# Antibody Fv designs against a muconolactone isomerase domain

The target was the muconolactone isomerase domain-containing protein from a Sphingobacteriaceae bacterium.

Target sequence: MKDVFMIHFTLPEHFNSEMWDVIPAQRVVVNELLEKRVILNYSLDMDRRNLWGFMEGKDMAEINSIIRSFPIMKFVTVRIHELAFYDTAPVGLPELILN

Starting Fv, with the heavy chain (HC) and light chain (LC) each numbered sequentially: VH: EVKLEESGGGLVQPGGSMKLSCAASGFTFEDYSMDWVRQSPEKGLEWVAEILSIGQNNAIHYAESVKGRFTVSRDDSKSSVYLQMNSLRAEDTGIYYCSGLTFSYWGQGTLVTVSA VL: QVVLTQSPGIMSASPGEKVTITCSASSSVYFMYWFQQKPGTSPKLWIYSTSNLASGVPARFRGSGSGTSYSLTISRMEAEDAATYYCQQLDSDPITFGGGTKLEIK

Predicted starting complex, target first:
Amino acid sequence: MKDVFMIHFTLPEHFNSEMWDVIPAQRVVVNELLEKRVILNYSLDMDRRNLWGFMEGKDMAEINSIIRSFPIMKFVTVRIHELAFYDTAPVGLPELILN
Amino acid sequence: EVKLEESGGGLVQPGGSMKLSCAASGFTFEDYSMDWVRQSPEKGLEWVAEILSIGQNNAIHYAESVKGRFTVSRDDSKSSVYLQMNSLRAEDTGIYYCSGLTFSYWGQGTLVTVSA
Amino acid sequence: QVVLTQSPGIMSASPGEKVTITCSASSSVYFMYWFQQKPGTSPKLWIYSTSNLASGVPARFRGSGSGTSYSLTISRMEAEDAATYYCQQLDSDPITFGGGTKLEIK
Repeated sequence: MKDVFMIHFTLPEHFNSEMWDVIPAQRVVVNELLEKRVILNYSLDMDRRNLWGFMEGKDMAEINSIIRSFPIMKFVTVRIHELAFYDTAPVGLPELILN
Repeated sequence: EVKLEESGGGLVQPGGSMKLSCAASGFTFEDYSMDWVRQSPEKGLEWVAEILSIGQNNAIHYAESVKGRFTVSRDDSKSSVYLQMNSLRAEDTGIYYCSGLTFSYWGQGTLVTVSA
Repeated sequence: QVVLTQSPGIMSASPGEKVTITCSASSSVYFMYWFQQKPGTSPKLWIYSTSNLASGVPARFRGSGSGTSYSLTISRMEAEDAATYYCQQLDSDPITFGGGTKLEIK
């Protein structure tokens, strides 16, 4: 089926005004991809130096095509890793038991 | 300061070959994708080819009009990207630009004229 | 491929006039990019991600739009704004540009 990729964006040490200006647009596209489950999770470290995304895609070419339009791309560097597996903590739902 | 400088253009006959070079400076070259874009009066701006960063496995993409005839490559140790153009046609005539950092910077362009 | 159609192809404006250049996409895109080019020079990134001005671009420029309809607006035309403007999309392969709009000063 589809594979999962970890995308690591390295952010600049100091954001200039242009970088700050694109954050709302970046959030819009990321929120849509989260709703479509193309992005499975998205996180930023406390120092604002590392941004990680886990994304579903057919192959590396599809992932590259998706991230190309991210507003932050002109300000960051990127490393992409295809994952051998991707496990998440289970979400426990109460089991309905009828006697 | 980011600088891009194309070279290698000139006059060539149909069916001929030519290699363009783009020397880059002012950024960590291997970390960024590079694109070739050409411009002609007939077709305006036309994307030609892209070679991605080392973090994107240096993946390569071509416009359909040049696939099989053109080859893009990069040498990160020389901060350079190249475009080998084979089987040239009159419609390949134009100014060829290299561009980097998601089209944020462009070189001055180098003219390629394909004419008998 | 996504075809970008710019309108008008050529226009003139007097100093101080409001200018609007449009770019229509054949299918929906997330963002539009704009480039300014003056004769004898290479294109310059002017507006990125639909509405963000590149460094050094005067505040009188504005980008807007969504889906298939995008525009570049100059609130008050100045002589230095005379140039050709191109839109670009990066959403779909292949990357495509509009045909350009030549803006002249009266």

All structures and binding outcomes were predicted by computation, and none was measured experimentally.

## Heavy-chain loops near target K74

The first design, HC S104D, was predicted to improve recognition of the target. The original serine in CDR-H3 had only grazed target K74, whereas the aspartate formed a salt bridge with it. Placing a negative charge beside the lysine's positive one probably accounted for the gain, and this design became the running best.

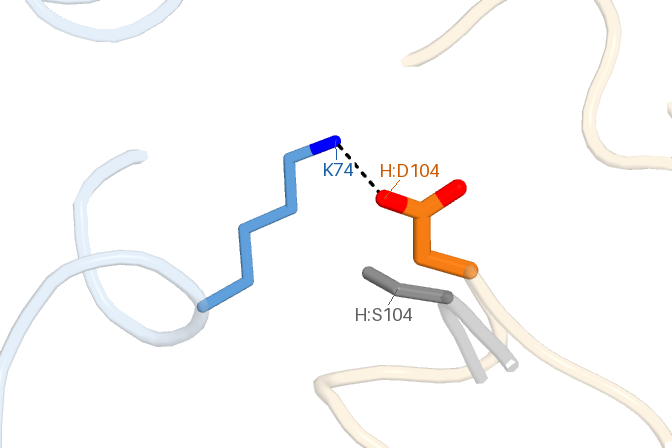
HC S104D beside target K74, with the old side chain in gray, the new one in orange and the target in blue. Dashes in these pictures mark polar contacts in a single prediction; the discussion ignores those that don't recur across predictions.

Once HC Y32R was added, predicted affinity was higher. The CDR-H1 tyrosine had rested against target T77, while the arginine hydrogen-bonded to the backbone of target K74 and V76. Arginine carries several hydrogen-bond donors on a long side chain, which plausibly suited the backbone carbonyls here. A contact between LC S49 and target P71 was lost, and the mutation was carried forward with HC S104D.

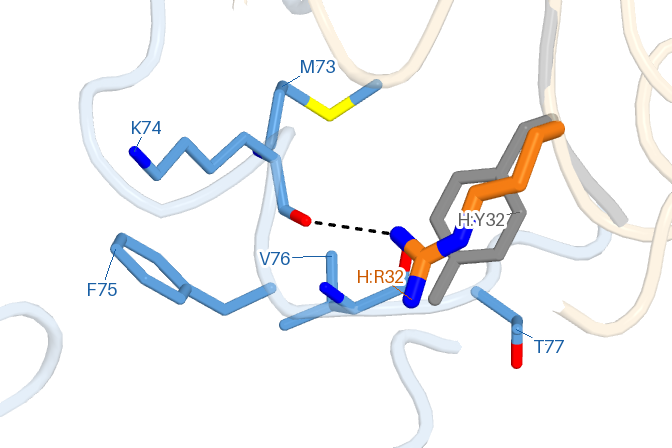
HC Y32R with target M73, K74, F75, V76 and T77.

## The light chain and the target's helices

With LC N52F, binding was expected to be better than that of the running best. The CDR-L2 asparagine had touched target D21, whereas the phenylalanine lay against target P24, A25 and V28, a nonpolar helical patch that an aromatic ring could cover.

Contacts also shifted elsewhere. HC R32 added a hydrogen bond to the backbone of target M73, and both it and HC L101 settled against target K74. HC G55 lost its backbone hydrogen bond with target I80, and close contacts of HC D104 with target K74 and LC Y30 with target V29 disappeared. The gain may have reflected both nonpolar burial and this adjusted fit. LC N52F joined the running best.

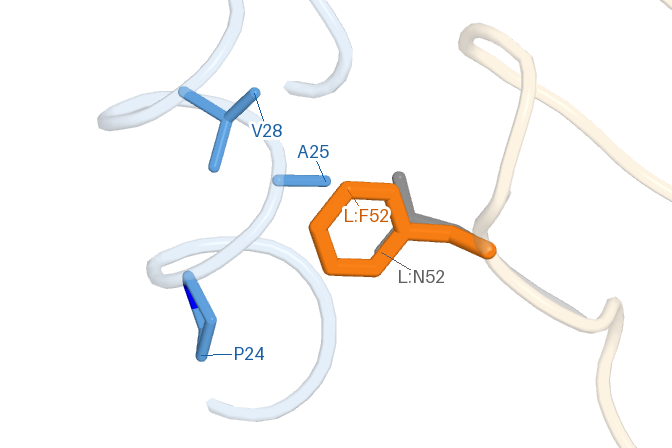
LC N52F with target P24, A25 and V28, the previous binder superimposed on the new pose.

The interface with LC F31Y was predicted to be far worse than that of the running best. In CDR-L1, the phenylalanine had nestled among target V29, E32, L33 and S69. The tyrosine kept V29, reached P71 and hydrogen-bonded to the backbone of A25, but gave up the other target contacts. HC R32 and L101 also lost their snug fit around target K74. Accommodating the hydroxyl apparently cost more than its hydrogen bond returned, and the mutation was dropped.

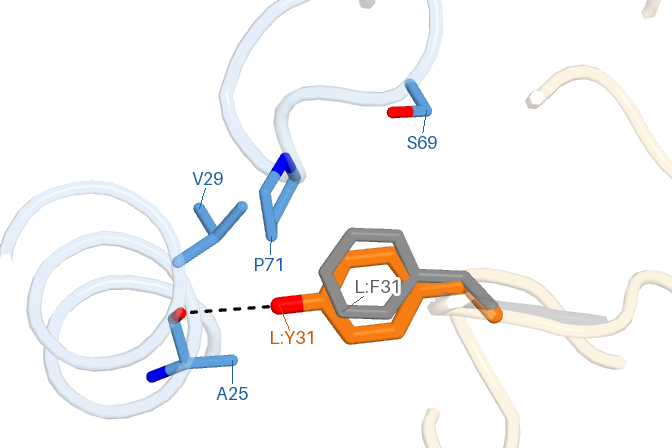
LC F31Y with target A25, V29, S69 and P71, the previous binder superimposed on the new pose.

LC L90K, in CDR-L3, was predicted to leave recognition essentially unaltered. Leucine and lysine both lay alongside target R68 and hydrogen-bonded to it through their own backbone, an interaction that needs no particular side chain. Nearby, LC D91 gained hydrogen bonds to target S65 and S69, while LC D93 lost its bond to S65. The running best kept leucine.

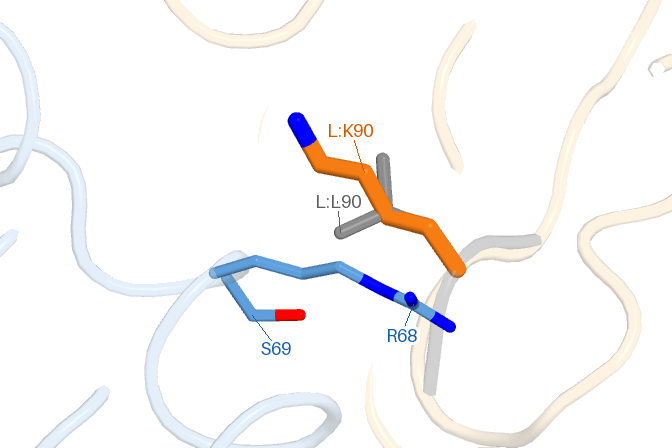
LC L90K with target R68 and S69.

Once LC F31N was in the sequence, computed affinity was far lower. The asparagine hydrogen-bonded to the backbone of target S69 but did not replace the ring's contacts with target V29, E32 and L33. The heavy chain again loosened around target K74. Together with the tyrosine result, this suggested that the site favored a fully nonpolar ring over a polar group, whether on a larger or smaller side chain. Phenylalanine was retained.

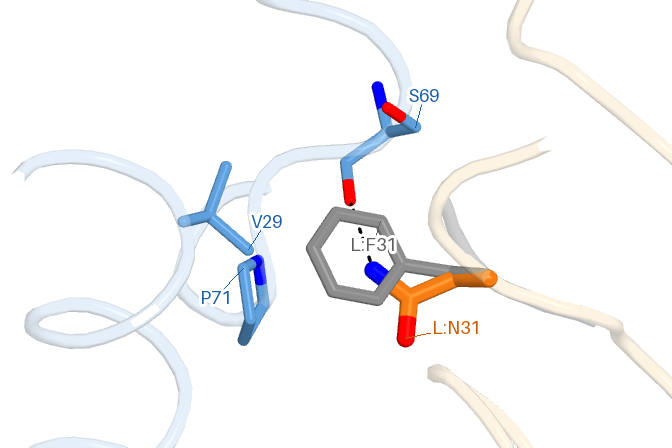
LC F31N with target V29, S69 and P71, the previous binder superimposed on the new pose.

## CDR-H1 and the light-chain loops

With the reversion HC R32Y, binding was expected to be poorer. The tyrosine returned to target T77, giving up the arginine's hydrogen bonds to the backbone of target M73, K74 and V76 and its contact with F75. The bond between HC G55 and target I80 reappeared among other shifts, but these did not compensate. The result supported a role for arginine's backbone recognition, and arginine stayed.

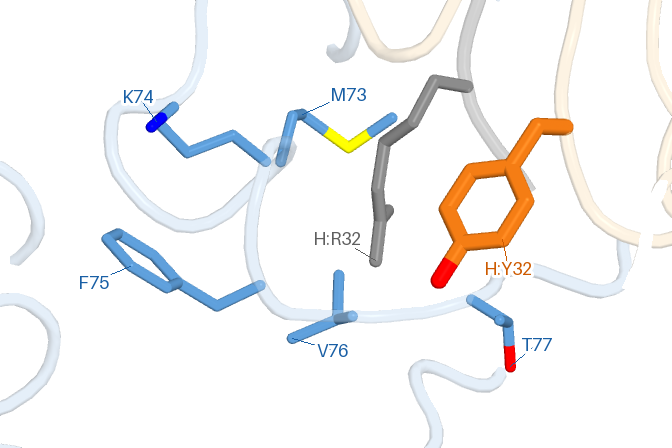
HC R32Y with target M73, K74, F75, V76 and T77.

For LC D91Y, the modelled interface was worse than that of the running best. The CDR-L3 aspartate had made only glancing contact with target S65, I66 and R68, and the tyrosine was similarly peripheral to S65, R68 and S69. These local contacts did not explain the decline, although HC R32 and L101 losing close contact with target K74 may have contributed. The mutation was not kept.

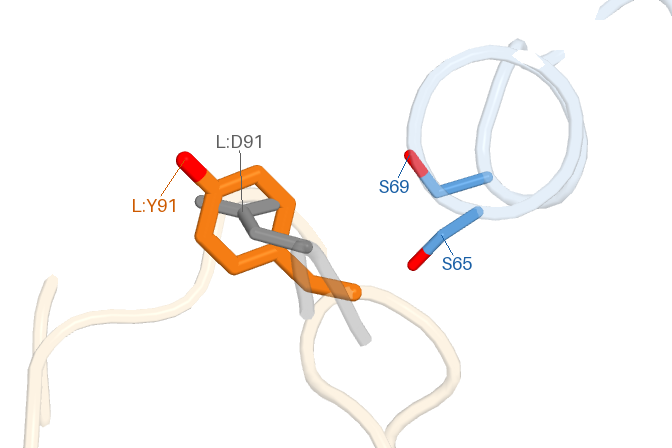
LC D91Y with target S65 and S69.

With LC F52R, recognition was predicted to deteriorate sharply. The arginine left the patch formed by target P24, A25 and V28 and instead lay against target D21, hydrogen-bonding to its backbone. Heavy-chain contacts with target K74 and F75 also thinned. A charged side chain appeared to be a poor substitute for a ring on this nonpolar surface, so the running best was unchanged.

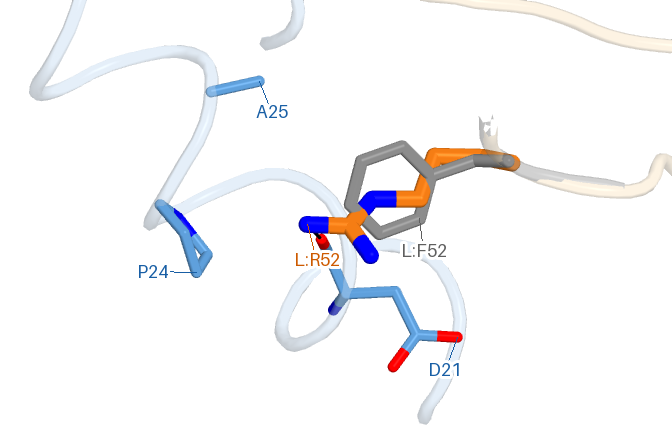
LC F52R with target D21, P24 and A25, the previous binder superimposed on the new pose.

Once HC R32F was introduced, predicted affinity was lower. The phenylalanine only brushed target V76 and T77, and its side chain had no donors to replace the bonds to the backbone of target M73, K74 and V76. Both aromatic residues had now fallen short of arginine, suggesting that reach and multiple donors mattered more here than bulk. The mutation was discarded.

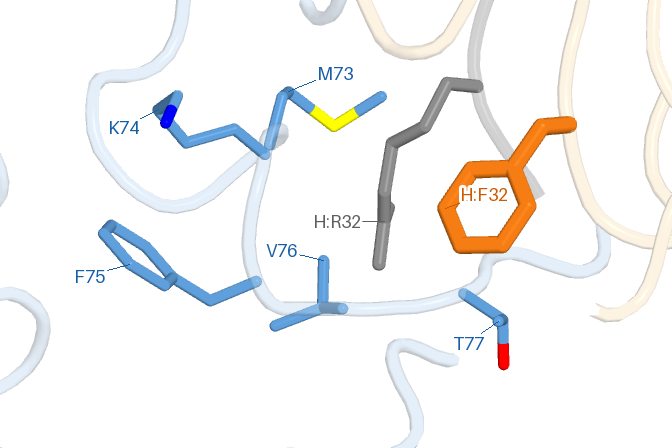
HC R32F with target M73, K74, F75, V76 and T77.

## Around target N64, R68 and K74

With HC T102S, binding was expected to be comparable to that of the running best. The CDR-H3 threonine had skimmed target R68 and M73, and the serine made similarly faint contact with these and K74. The missing methyl group probably had little to do at the interface. Threonine remained in place.

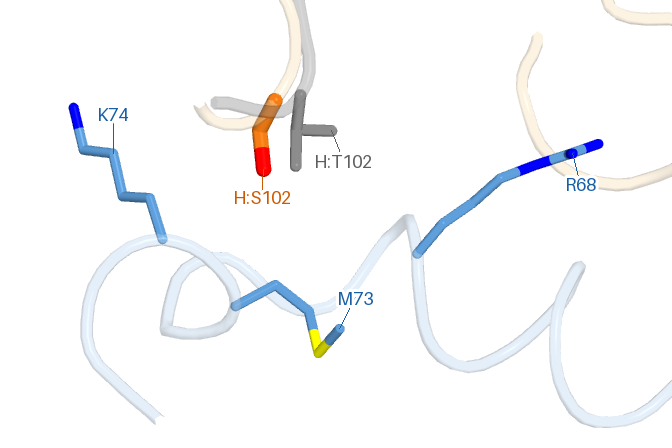
HC T102S with target R68, M73 and K74.

The computed interface for LC S49G was worse than that of the running best. The CDR-L2 serine had lightly touched target V29, S69 and P71, while the glycine made no consistent contact, although LC Y33 gained interactions with target S69. Such faint contacts did not clearly explain the loss. Glycine may have left a small gap or made the loop more flexible, and serine was kept.

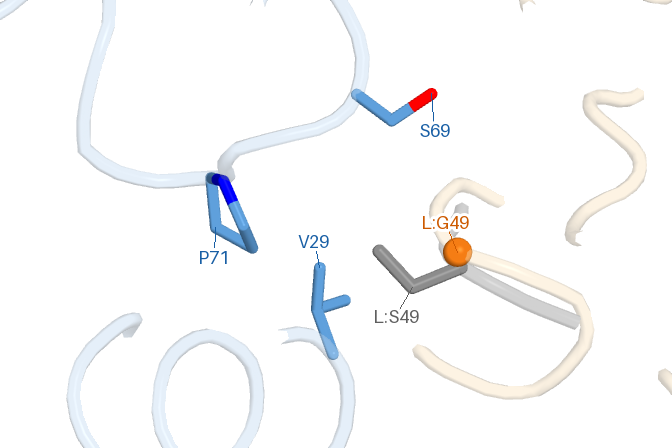
LC S49G with target V29, S69 and P71.

HC Q56D was predicted to impair recognition severely. The CDR-H2 glutamine had hydrogen-bonded to target N64 and fitted against both N64 and V78, whereas the aspartate scarcely reached target N64, V78 and I80. HC L52 also lost its contact with target N64. Aspartate is shorter, charged and lacks the amide donor, and any of these differences could have mattered. The running best kept glutamine.

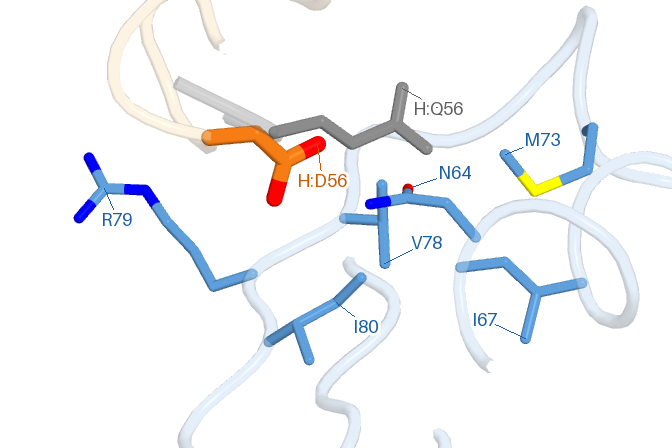
HC Q56D with target N64, I67, M73, V78, R79 and I80.

Once HC L101M was in the sequence, modelled affinity was about the same. Leucine and methionine both rested against target K74 from CDR-H3, and no other contacts changed. Either nonpolar side chain seemed able to cover the lysine's hydrocarbon stem. The mutation was not carried forward.

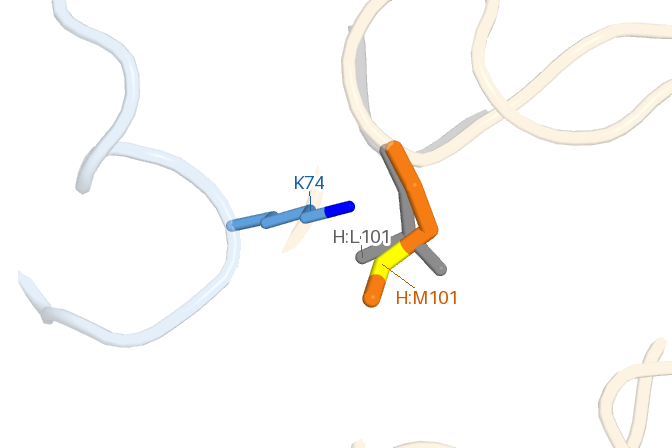
HC L101M with target K74.

With LC S92Y, predicted binding was comparable to that of the running best. The CDR-L3 serine had hydrogen-bonded to target R68 through its backbone, while the tyrosine made only marginal contact, and LC Y48 lost contact with target P71. The other partners of target R68 may have made that bond dispensable. Serine was retained.

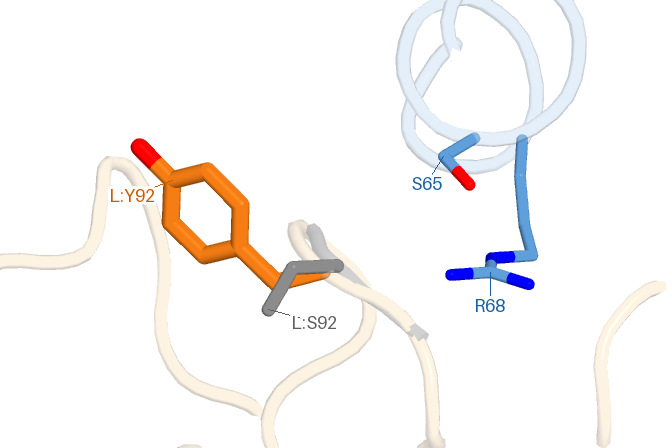
LC S92Y with target S65 and R68.

## The whole interface

The best design overall was HC S104D + HC Y32R + LC N52F. It was predicted to bind far better than the starting Fv, and its interface was modelled with confidence.

Final sequence: VH: EVKLEESGGGLVQPGGSMKLSCAASGFTFEDRSMDWVRQSPEKGLEWVAEILSIGQNNAIHYAESVKGRFTVSRDDSKSSVYLQMNSLRAEDTGIYYCSGLTFDYWGQGTLVTVSA VL: QVVLTQSPGIMSASPGEKVTITCSASSSVYFMYWFQQKPGTSPKLWIYSTSFLASGVPARFRGSGSGTSYSLTISRMEAEDAATYYCQQLDSDPITFGGGTKLEIK

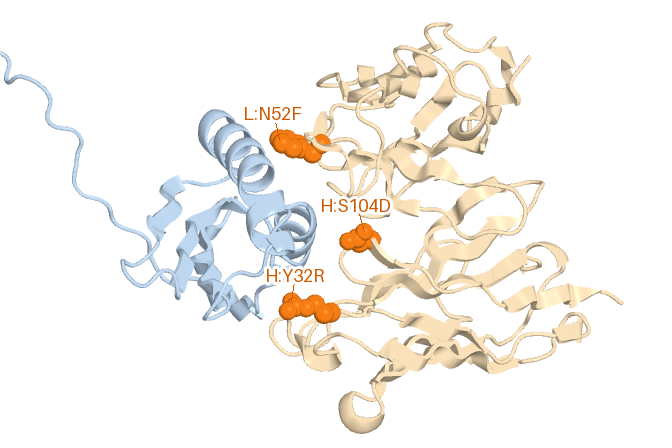
The final complex, with the target in pale blue, the binder in pale orange and the side chains changed by HC S104D + HC Y32R + LC N52F as orange spheres.

On the heavy chain, the predictions favored polar side chains matched to specific partners: aspartate at HC 104 for the charge of target K74, arginine at HC 32 for the backbone of target M73, K74 and V76, and glutamine at HC 56 to reach target N64 and V78. On the light chain, they favored nonpolar rings, with LC F31 against target V29 and L33 and LC F52 over target P24, A25 and V28. Target R68 formed salt bridges with HC E50 and LC D93, although neither position was varied.

The substitutions tried at HC 101, HC 102, LC 90 and LC 92 were tolerated without benefit. The predictions disfavored polar or charged replacements for the two light-chain rings, aromatics at HC 32, aspartate at HC 56, glycine at LC 49 and tyrosine at LC 91. At LC 31 and LC 52, they consistently favored keeping nonpolar contact over exchanging it for a new hydrogen bond.